Researcher: How can a small helical binder cover exposed greasy side chains on a β-strand surface while satisfying the charges and backbone groups between them? That is the problem at this site on Hcp, a protein exported by the bacterial type VI secretion system.

The target is: MALTGYLKVVGKNQGEIQGDCKQSGRENLIVVYEVDHSVEVPRDPHTGMPTGQRIHLPLKITKHLDQASPKLNQACTSGEQLSEVTLQFYRINEKGQEEHYYTIKLENAIIVKTRCYKPLTFLEENKPYKDMEEIFFSYEKIIWTYEPDGVEAEDSWLAPKSA

The starting binder, our first template, is: GEEEERRMGELAERTDNLRFIAAYYQYIKLKKRLRKLEPGSPEYRRLLPAYERQLRWARRYYREAERERRRRQ

Co-folded model of the target and the binder:
Amino acid sequence: MALTGYLKVVGKNQGEIQGDCKQSGRENLIVVYEVDHSVEVPRDPHTGMPTGQRIHLPLKITKHLDQASPKLNQACTSGEQLSEVTLQFYRINEKGQEEHYYTIKLENAIIVKTRCYKPLTFLEENKPYKDMEEIFFSYEKIIWTYEPDGVEAEDSWLAPKSA
Amino acid sequence: GEEEERRMGELAERTDNLRFIAAYYQYIKLKKRLRKLEPGSPEYRRLLPAYERQLRWARRYYREAERERRRRQ
């Protein structure tokens, strides 16, 4: 079973942009229902051969509307530089407890797109949905950490890979 | 030039094409850094190839995103 994620965002102008998480140890973090992110190597569609260096697509998160929403939208429309974007993943460990096991950090990020949606409220299949929004982060550097073993990697699209 | 960049920026705000969004904003970040540097300086010369590469990618994915937008019309 996939657990919700938790996100901390700090803007250089607005400071920490707090969400509505009420769980002990995660208070005021932004509750995240979906993370979707890719790093792709461009390839010739006919030959499959690489045609360039990897491309870092924007990282998308999906959340419900909360107190963070107006500030995230303001950060998007103003182009506010973010000094921290930290995304925490949880799983159930061997003792049946929630464990923070994976982290994605973005450096020198901005919000490049927001999308708010209220699903058609008269459709029965949409009754479980809250009002939702998608937030897309562009960044200079990404850091992936597997917390149990301290295994960490990073990449920046600005830095060329050796030929 | 400036007119092409304006068109790209307008599309970046309207498109769902993530490759173009990424390429465009990465290009803009490099452009802003180059503007802060003295032309011909070592750092300017070092970043210029990356800027030109990202502009090429922004143009390529602009065409892709524009084709997608036209199909949805």
């Amino acid at each position: 079973m996939a657990l919700t994620g938790y996100l901390k965002v700090v803007g250089k102008n607005q400071g920490e942009i707090q969400g509505d998480c009420k769980q002990s140890g995660r208070e005021n973090l932004i509750v995240v229902y979906e993370v979707d992110h890719s790093v792709e190597v461009p390839r010739d569609p006919h030959t499959g051969m690489p045609t360039g260096q990897r491309i870092h697509l924007p990282l998308k998160i999906t959340k419900h509307l909360d107190q963070a929403s107006p500030k995230l939208n303001q950060a998007c429309t103003s182009g506010e530089q973010l000094s921290e974007v930290t995304l925490q993943f949880y799983r159930i460990n061997e003792k049946g407890q929630e464990e923070h096991y994976y982290t994605i950090k973005l450096e020198n990020a901005i919000i490049v797109k927001t999308r708010c949606y209220k699903p058609l409220t008269f459709l029965e299949e949409n009754k479980p949905y809250k009002d939702m929004e998608e937030i897309f982060f562009s960044y200079e550097k990404i850091i992936w950490t597997y917390e149990p073993d301290g295994v960490e990697a990073e990449d920046s699209w600005l830095a060329p890979k050796s030929a | 030039g400036e007119e092409e960049e304006r068109r790209m920026g307008e599309l970046a705000e309207r498109t769902d094409n993530l490759r173009f969004i990424a390429a465009y904003y990465q290009y803009i970040k490099l452009k802003k850094r180059l503007r802060k540097l003295e032309p011909g300086s070592p750092e300017y010369r070092r970043l210029l190839p990356a800027y030109e590469r990202q502009l090429r990618w922004a143009r390529r994915y602009y065409r892709e995103a524009e084709r997608e937008r036209r199909r949805r019309q």

Modeller: Every structure and binding outcome here is computed, not measured.

Researcher: Does changing the binder with Ala22Phe and Lys29Val weaken or strengthen the association?

Modeller: Neither, by prediction, so the template stays. On the second helix, Phe22 extends beyond target Pro58 to neighbours including Tyr139 and Trp157. Val29 meets target Ile110 but gives up lysine's hydrogen bond to the Asn108 backbone. Gains and losses may cancel.

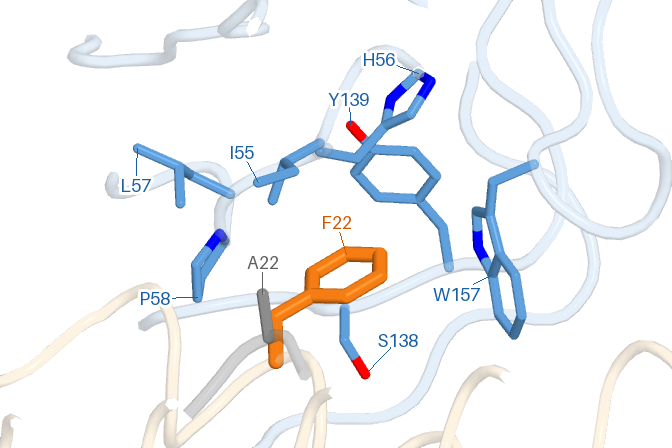
Ala22Phe near target Pro58, Tyr139 and Trp157, with the old side chain gray, the new orange and target residues blue. Dashes in these pictures mark polar contacts in a single prediction; the text follows the consensus of the predictions, so the two can differ.

Researcher: Would Trp57Met with Tyr61Gly boost affinity?

Modeller: No, predicted affinity stays level. On the third helix, Met57 leaves target Pro42 and Gly52 for Ile55, which Gly61 no longer reaches. Neither aromatic ring seems essential.

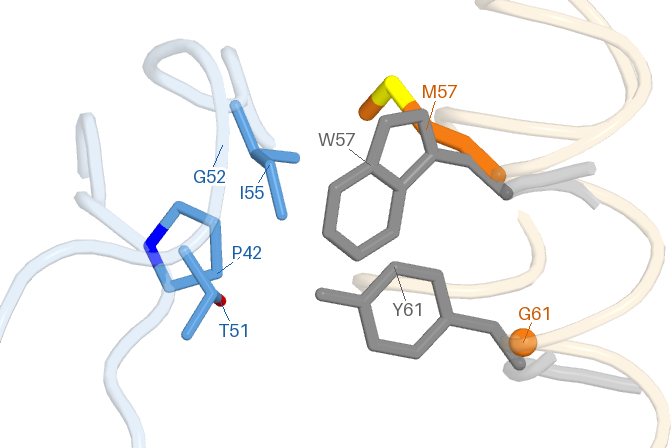
Trp57Met and Tyr61Gly with target Pro42, Gly52 and Ile55.

Researcher: Would a variant with Gln26Trp and Arg33Gln lose grip?

Modeller: Yes, its modelled grip loosens. Trp26 contacts target Ser138 through Glu140 but drops the hydrogen bond to the His56 backbone, while neutral Gln33 loses the salt bridge to target Glu140. Either loss could matter.

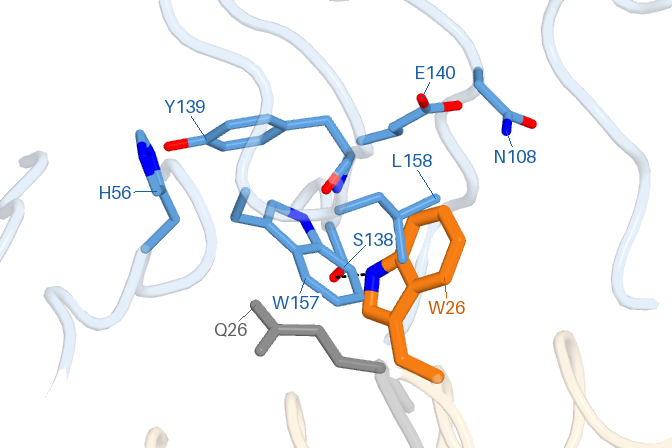
Gln26Trp with target His56, Ser138 and Trp157.

Researcher: Do Thr15Val and Tyr25Phe make a weaker binder?

Modeller: Yes, weaker in the prediction. In the binder's loop, position 15 loses its backbone hydrogen bond to target Lys113, perhaps through a local shift. Phe25 still rests on target Ile110 and Val112, though the missing hydroxyl could contribute.

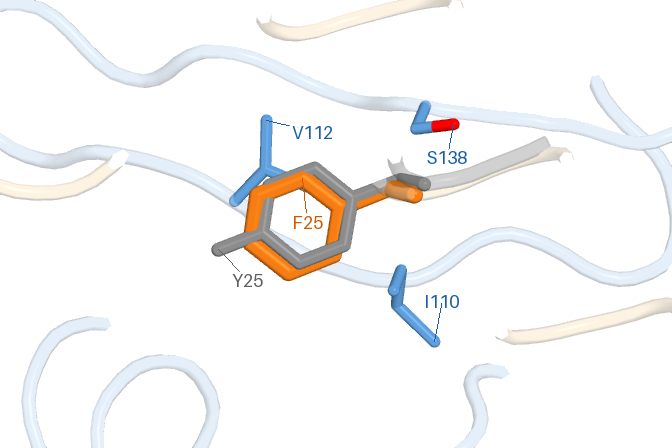
Tyr25Phe with target Ile110 and Val112.

Researcher: What is expected of Asp16Ser with Arg33Phe?

Modeller: Probably greatly diminished binding, with no reliable placement of the binder. The changes remove the charges that pair with target Lys113 and Glu140, and losing both together may be too much.

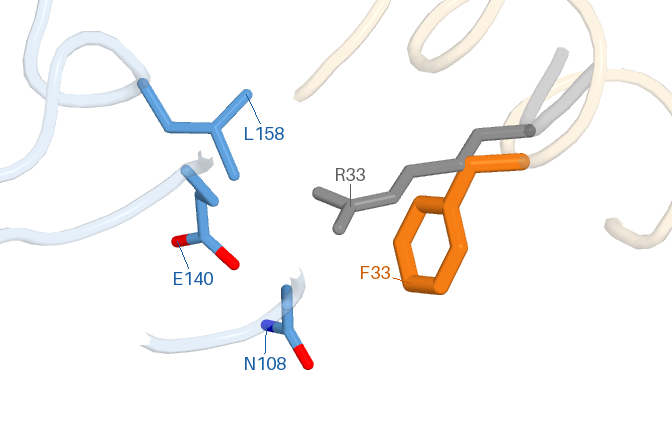
Arg33Phe with target Asn108 and Glu140.

Researcher: Which way do Arg19Phe and Gln26Trp move the association?

Modeller: They are predicted to weaken it sharply, leaving the pose uncertain. Phenylalanine cannot replace arginine's salt bridge to target Glu40, and a bulky indole may fit poorly where glutamine bonds to the target's His56 backbone.

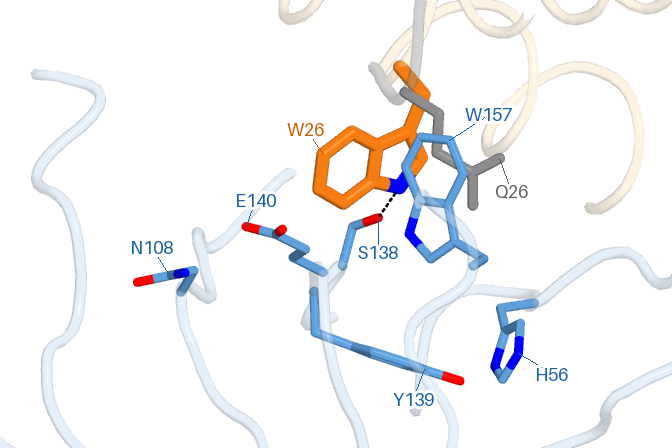
Gln26Trp with target His56, Tyr139 and Trp157.

Researcher: Would Lys29Tyr with Tyr61Phe raise affinity?

Modeller: Yes, predicted affinity rises greatly, and this becomes the template. Tyr29 trades lysine's backbone hydrogen bond for packing against target Asn108, Glu140 and Trp157, although binder Arg33 loses its salt bridge. Phe61 stays on target Ile55, now joined by binder Trp57. A broad ring at 29 plausibly buries more surface, but the two changes share the credit.

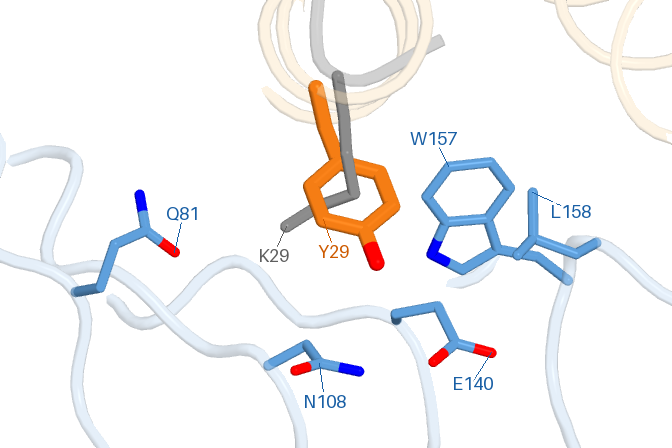
Lys29Tyr with target Asn108, Glu140 and Trp157.

Researcher: Do Leu18Ser and Lys32Leu loosen that grip?

Modeller: No, the modelled grip tightens, and both join the template. Ser18 exchanges packing on target Pro58 and Phe136 for a hydrogen bond to Glu40 and contact with Leu57. Leu32 covers target Ile110, a good nonpolar match, where lysine had no lasting contact. The binder shifts: its Glu13 replaces Thr15 and Asp16 at target Lys113, and its Arg19 leaves target Glu40 for Pro42.

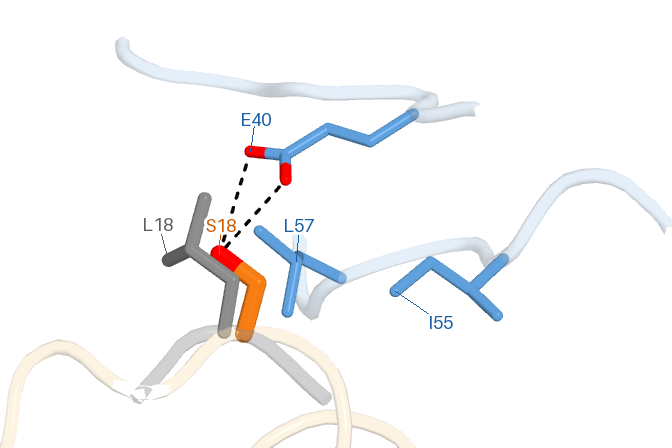
Leu18Ser with target Glu40, Ile55 and Leu57, the old binder laid onto the new pose.

Researcher: Is the variant with Tyr25His and Tyr29Met a weaker binder?

Modeller: Yes, far weaker by prediction. The smaller His25 keeps target Val112 but loses Pro58. In this template, Tyr29 hydrogen-bonds to the backbone of target Asn108 and Glu140. Methionine has no hydroxyl for that, and also loses target Trp157.

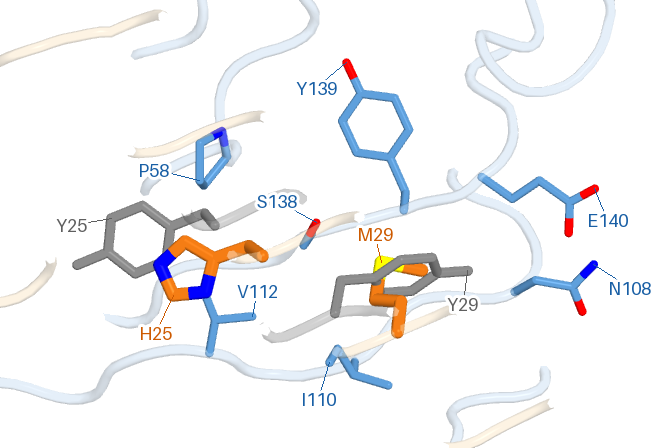
Tyr25His and Tyr29Met with target Pro58, Asn108, Val112 and Glu140.

Researcher: What should we expect from Ala22Val with Gln26Phe?

Modeller: Probably much poorer binding, with no trustworthy pose. Phe26 cannot make glutamine's hydrogen bond to target His56. Branched Val22 might crowd target Ile55, though phenylalanine was tolerated at 22 in the earlier pose, so size alone is a doubtful explanation.

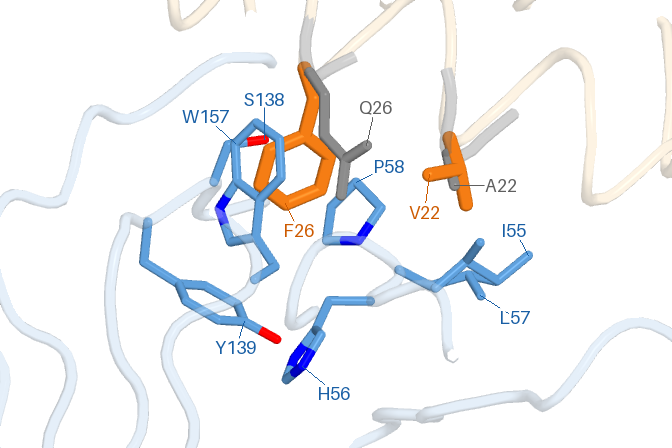
Ala22Val and Gln26Phe with target Ile55, His56 and Trp157.

Researcher: Do Ile28Val and Arg35Gly weaken or strengthen the association?

Modeller: Neither, in the prediction, and they are not kept. Both residues at 28 only graze target Val112, and position 35 has no steady partner, so little is at stake.

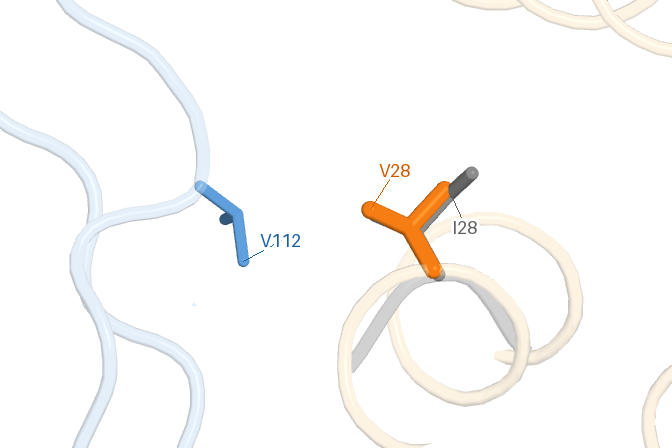
Ile28Val with target Val112.

Researcher: Would Tyr25Glu with Glu43Arg boost affinity?

Modeller: No, predicted affinity falls steeply and the pose becomes unreliable. Arg43 would remove a like-charge pairing with target Glu140, but Glu25 puts a charge where a ring covers target Pro58 and Val112. Burying that charge is the likelier cost.

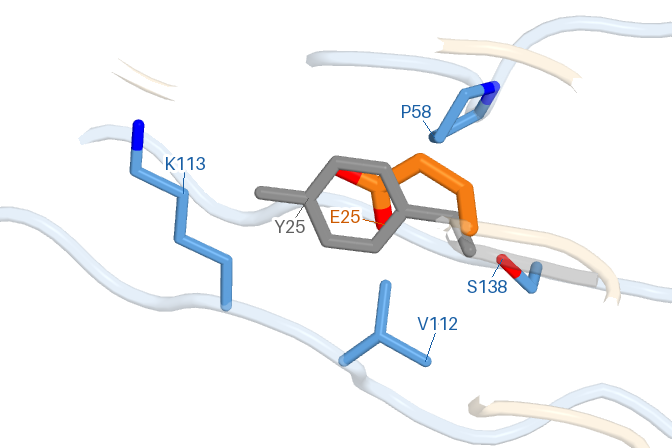
Tyr25Glu with target Pro58 and Val112, the variant laid onto the earlier design's pose.

Researcher: Would Ile28Asn with Leu30Met lose grip?

Modeller: Yes, the modelled grip loosens greatly. Asn28 still brushes target Val112, and Met30 keeps Trp157 while adding Leu158, so these contacts explain little. Elsewhere, binder Tyr29 loses a backbone hydrogen bond. Asparagine, a poor helix former, may unsettle the second helix.

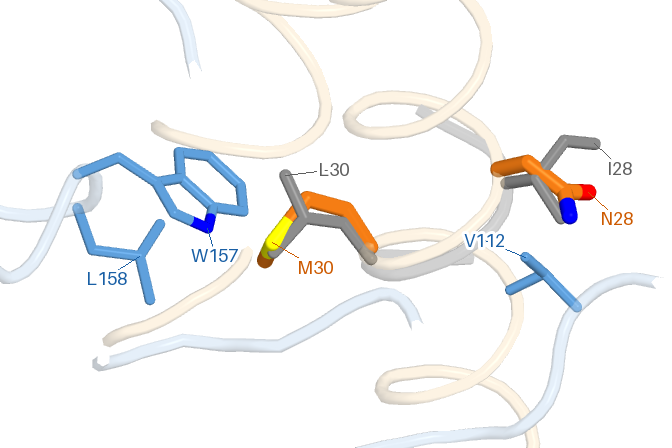
Ile28Asn and Leu30Met with target Val112, Trp157 and Leu158.

Researcher: Do Arg19Trp and Arg33Glu make it weaker?

Modeller: Yes, much weaker by prediction. Trp19 spreads from target Pro42 onto Glu40, Ile55 and Leu57, but the binder shifts and loses its Glu13 and Ser18 polar links. Glu33 abandons the template's salt bridge to target Glu140 and may be repelled by it.

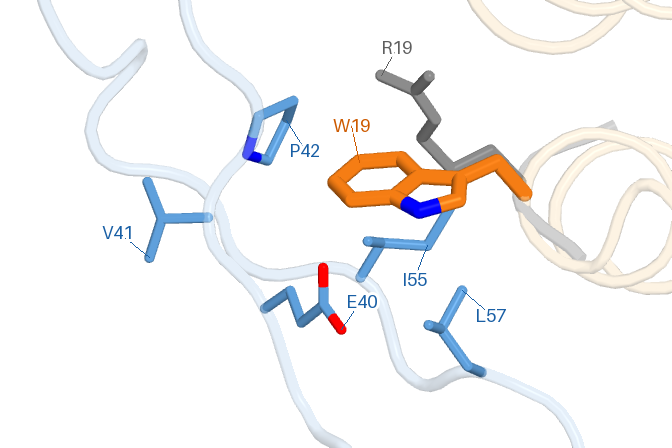
Arg19Trp with target Glu40, Pro42, Ile55 and Leu57, the old binder laid onto the new pose.

Researcher: What is the expected outcome of Tyr25Ala with Leu32Ala?

Modeller: Probably a large loss of binding. Methyl groups are too short to maintain the packing on target Pro58, Val112 and Ile110. The binder shifts and regains its original links to target Lys113 and Glu40, which apparently cannot compensate.

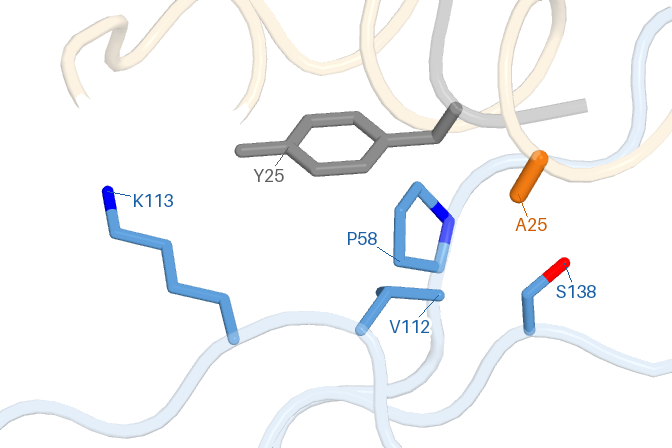
Tyr25Ala with target Pro58 and Val112.

Researcher: How do Gln26Thr and Tyr29His affect the association?

Modeller: The prediction hardly moves, so the template stays. Thr26 loses the bond to target His56 but packs against Trp157 and Leu158. His29 hydrogen-bonds to target Ser138 and lies against Ile110 and Tyr139, suggesting that another polar ring can serve here.

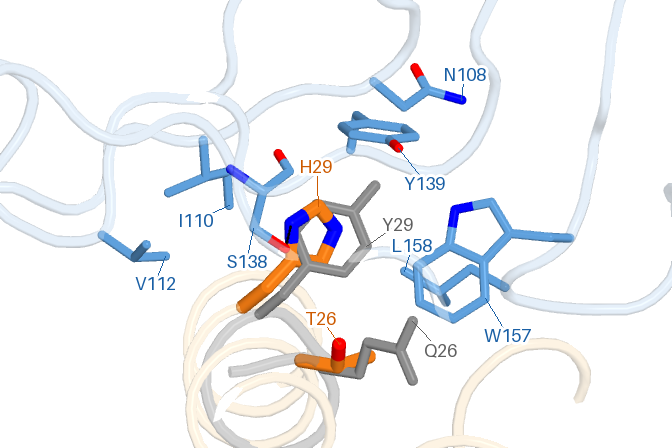
Gln26Thr and Tyr29His with target Ile110, Ser138 and Trp157.

Researcher: Would Arg33Asn with Arg53Met improve affinity?

Modeller: No, predicted affinity drops. Short, neutral Asn33 loses the salt bridge to target Glu140 and most packing on Asn108 and Ile110. Position 53 gives up only glancing contact with target Trp157 and Leu158, so 33 is the likelier cause.

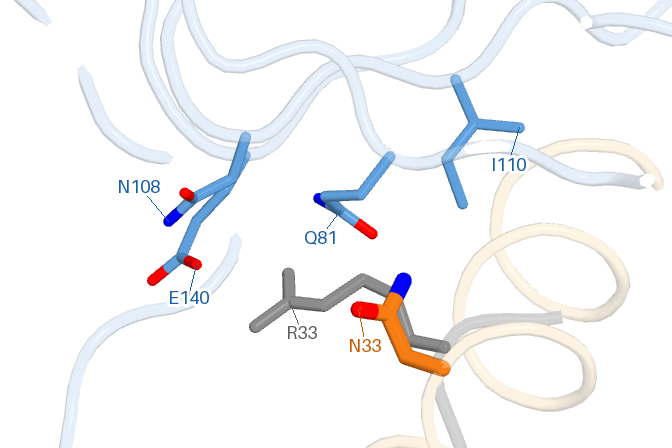
Arg33Asn with target Asn108, Ile110 and Glu140.

Researcher: Does the grip slacken with Glu13Trp and Gln26Arg?

Modeller: Yes, greatly, as modelled. On the first helix, Trp13 lies against target Lys113 and Arg115 but cannot form a salt bridge. Arg26 keeps target Trp157 without the His56 hydrogen bond, and binder Tyr29 loses target Glu140.

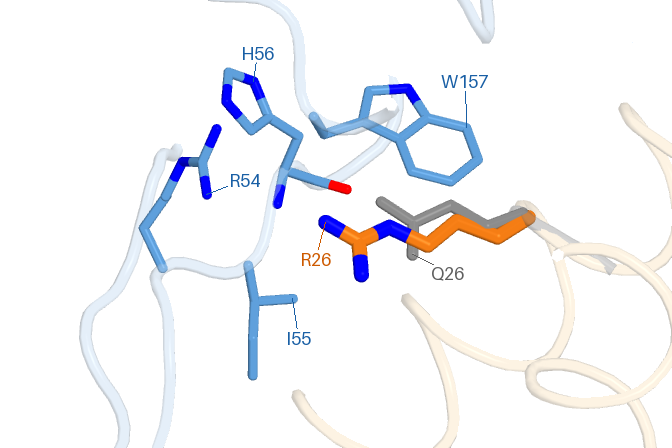
Gln26Arg with target His56 and Trp157.

Researcher: Do Glu13Tyr and Ser18Asn give a weaker binder?

Modeller: Yes, it is predicted to be far weaker. Tyr13 loses target Lys113, and Asn18 touches target Leu57 and Pro58 without bonding to Glu40. The binder shifts back to its original salt bridges, suggesting that Glu13 and Ser18 help hold the newer pose.

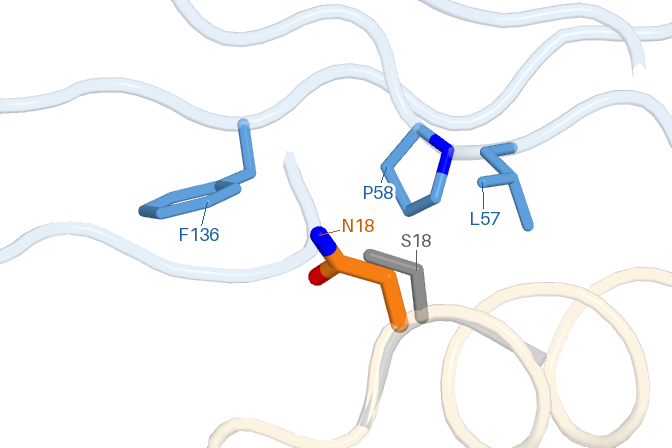
Ser18Asn with target Leu57, Pro58 and Phe136, the old binder laid onto the new pose.

Researcher: Which design is best overall?

Modeller: The one carrying Leu18Ser, Lys29Tyr, Lys32Leu and Tyr61Phe. Its interface is modelled confidently, and its predicted binding is far better than at the start.

Its sequence is: GEEEERRMGELAERTDNSRFIAAYYQYIYLKLRLRKLEPGSPEYRRLLPAYERQLRWARRFYREAERERRRRQ

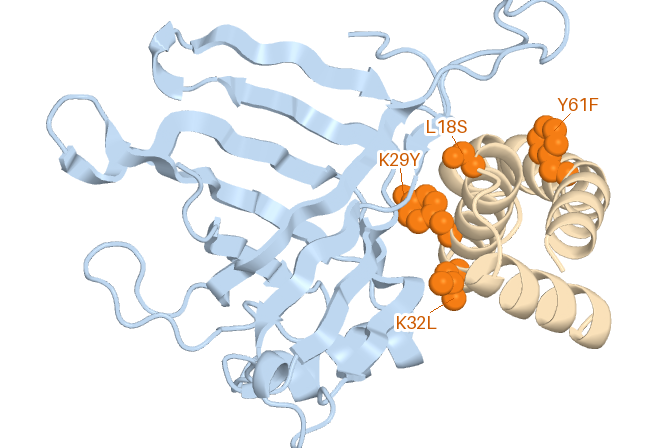
The final complex, with the target pale blue, the binder pale orange and changed side chains as orange spheres.

Researcher: What does this target want from a binder?

Modeller: The predictions favor an interface carried by the second helix. That means tyrosine at 25 over target Pro58 and Val112, leucine at 32 on target Ile110, and a hydrogen-bonding ring at 29, tyrosine or perhaps histidine, near target Ser138 to Glu140. Position 26 suits a modest polar residue beside target Trp157. Around this core, they favor Glu13 for target Lys113, Ser18 for target Glu40, and Arg33 for target Glu140.

They disfavor shrinking or charging 25, placing large rings or arginine at 26, removing the positive charge at 33, and trading polar links for bulk at 13 or 19. Since every change comes paired with another, these single-position preferences remain inferences.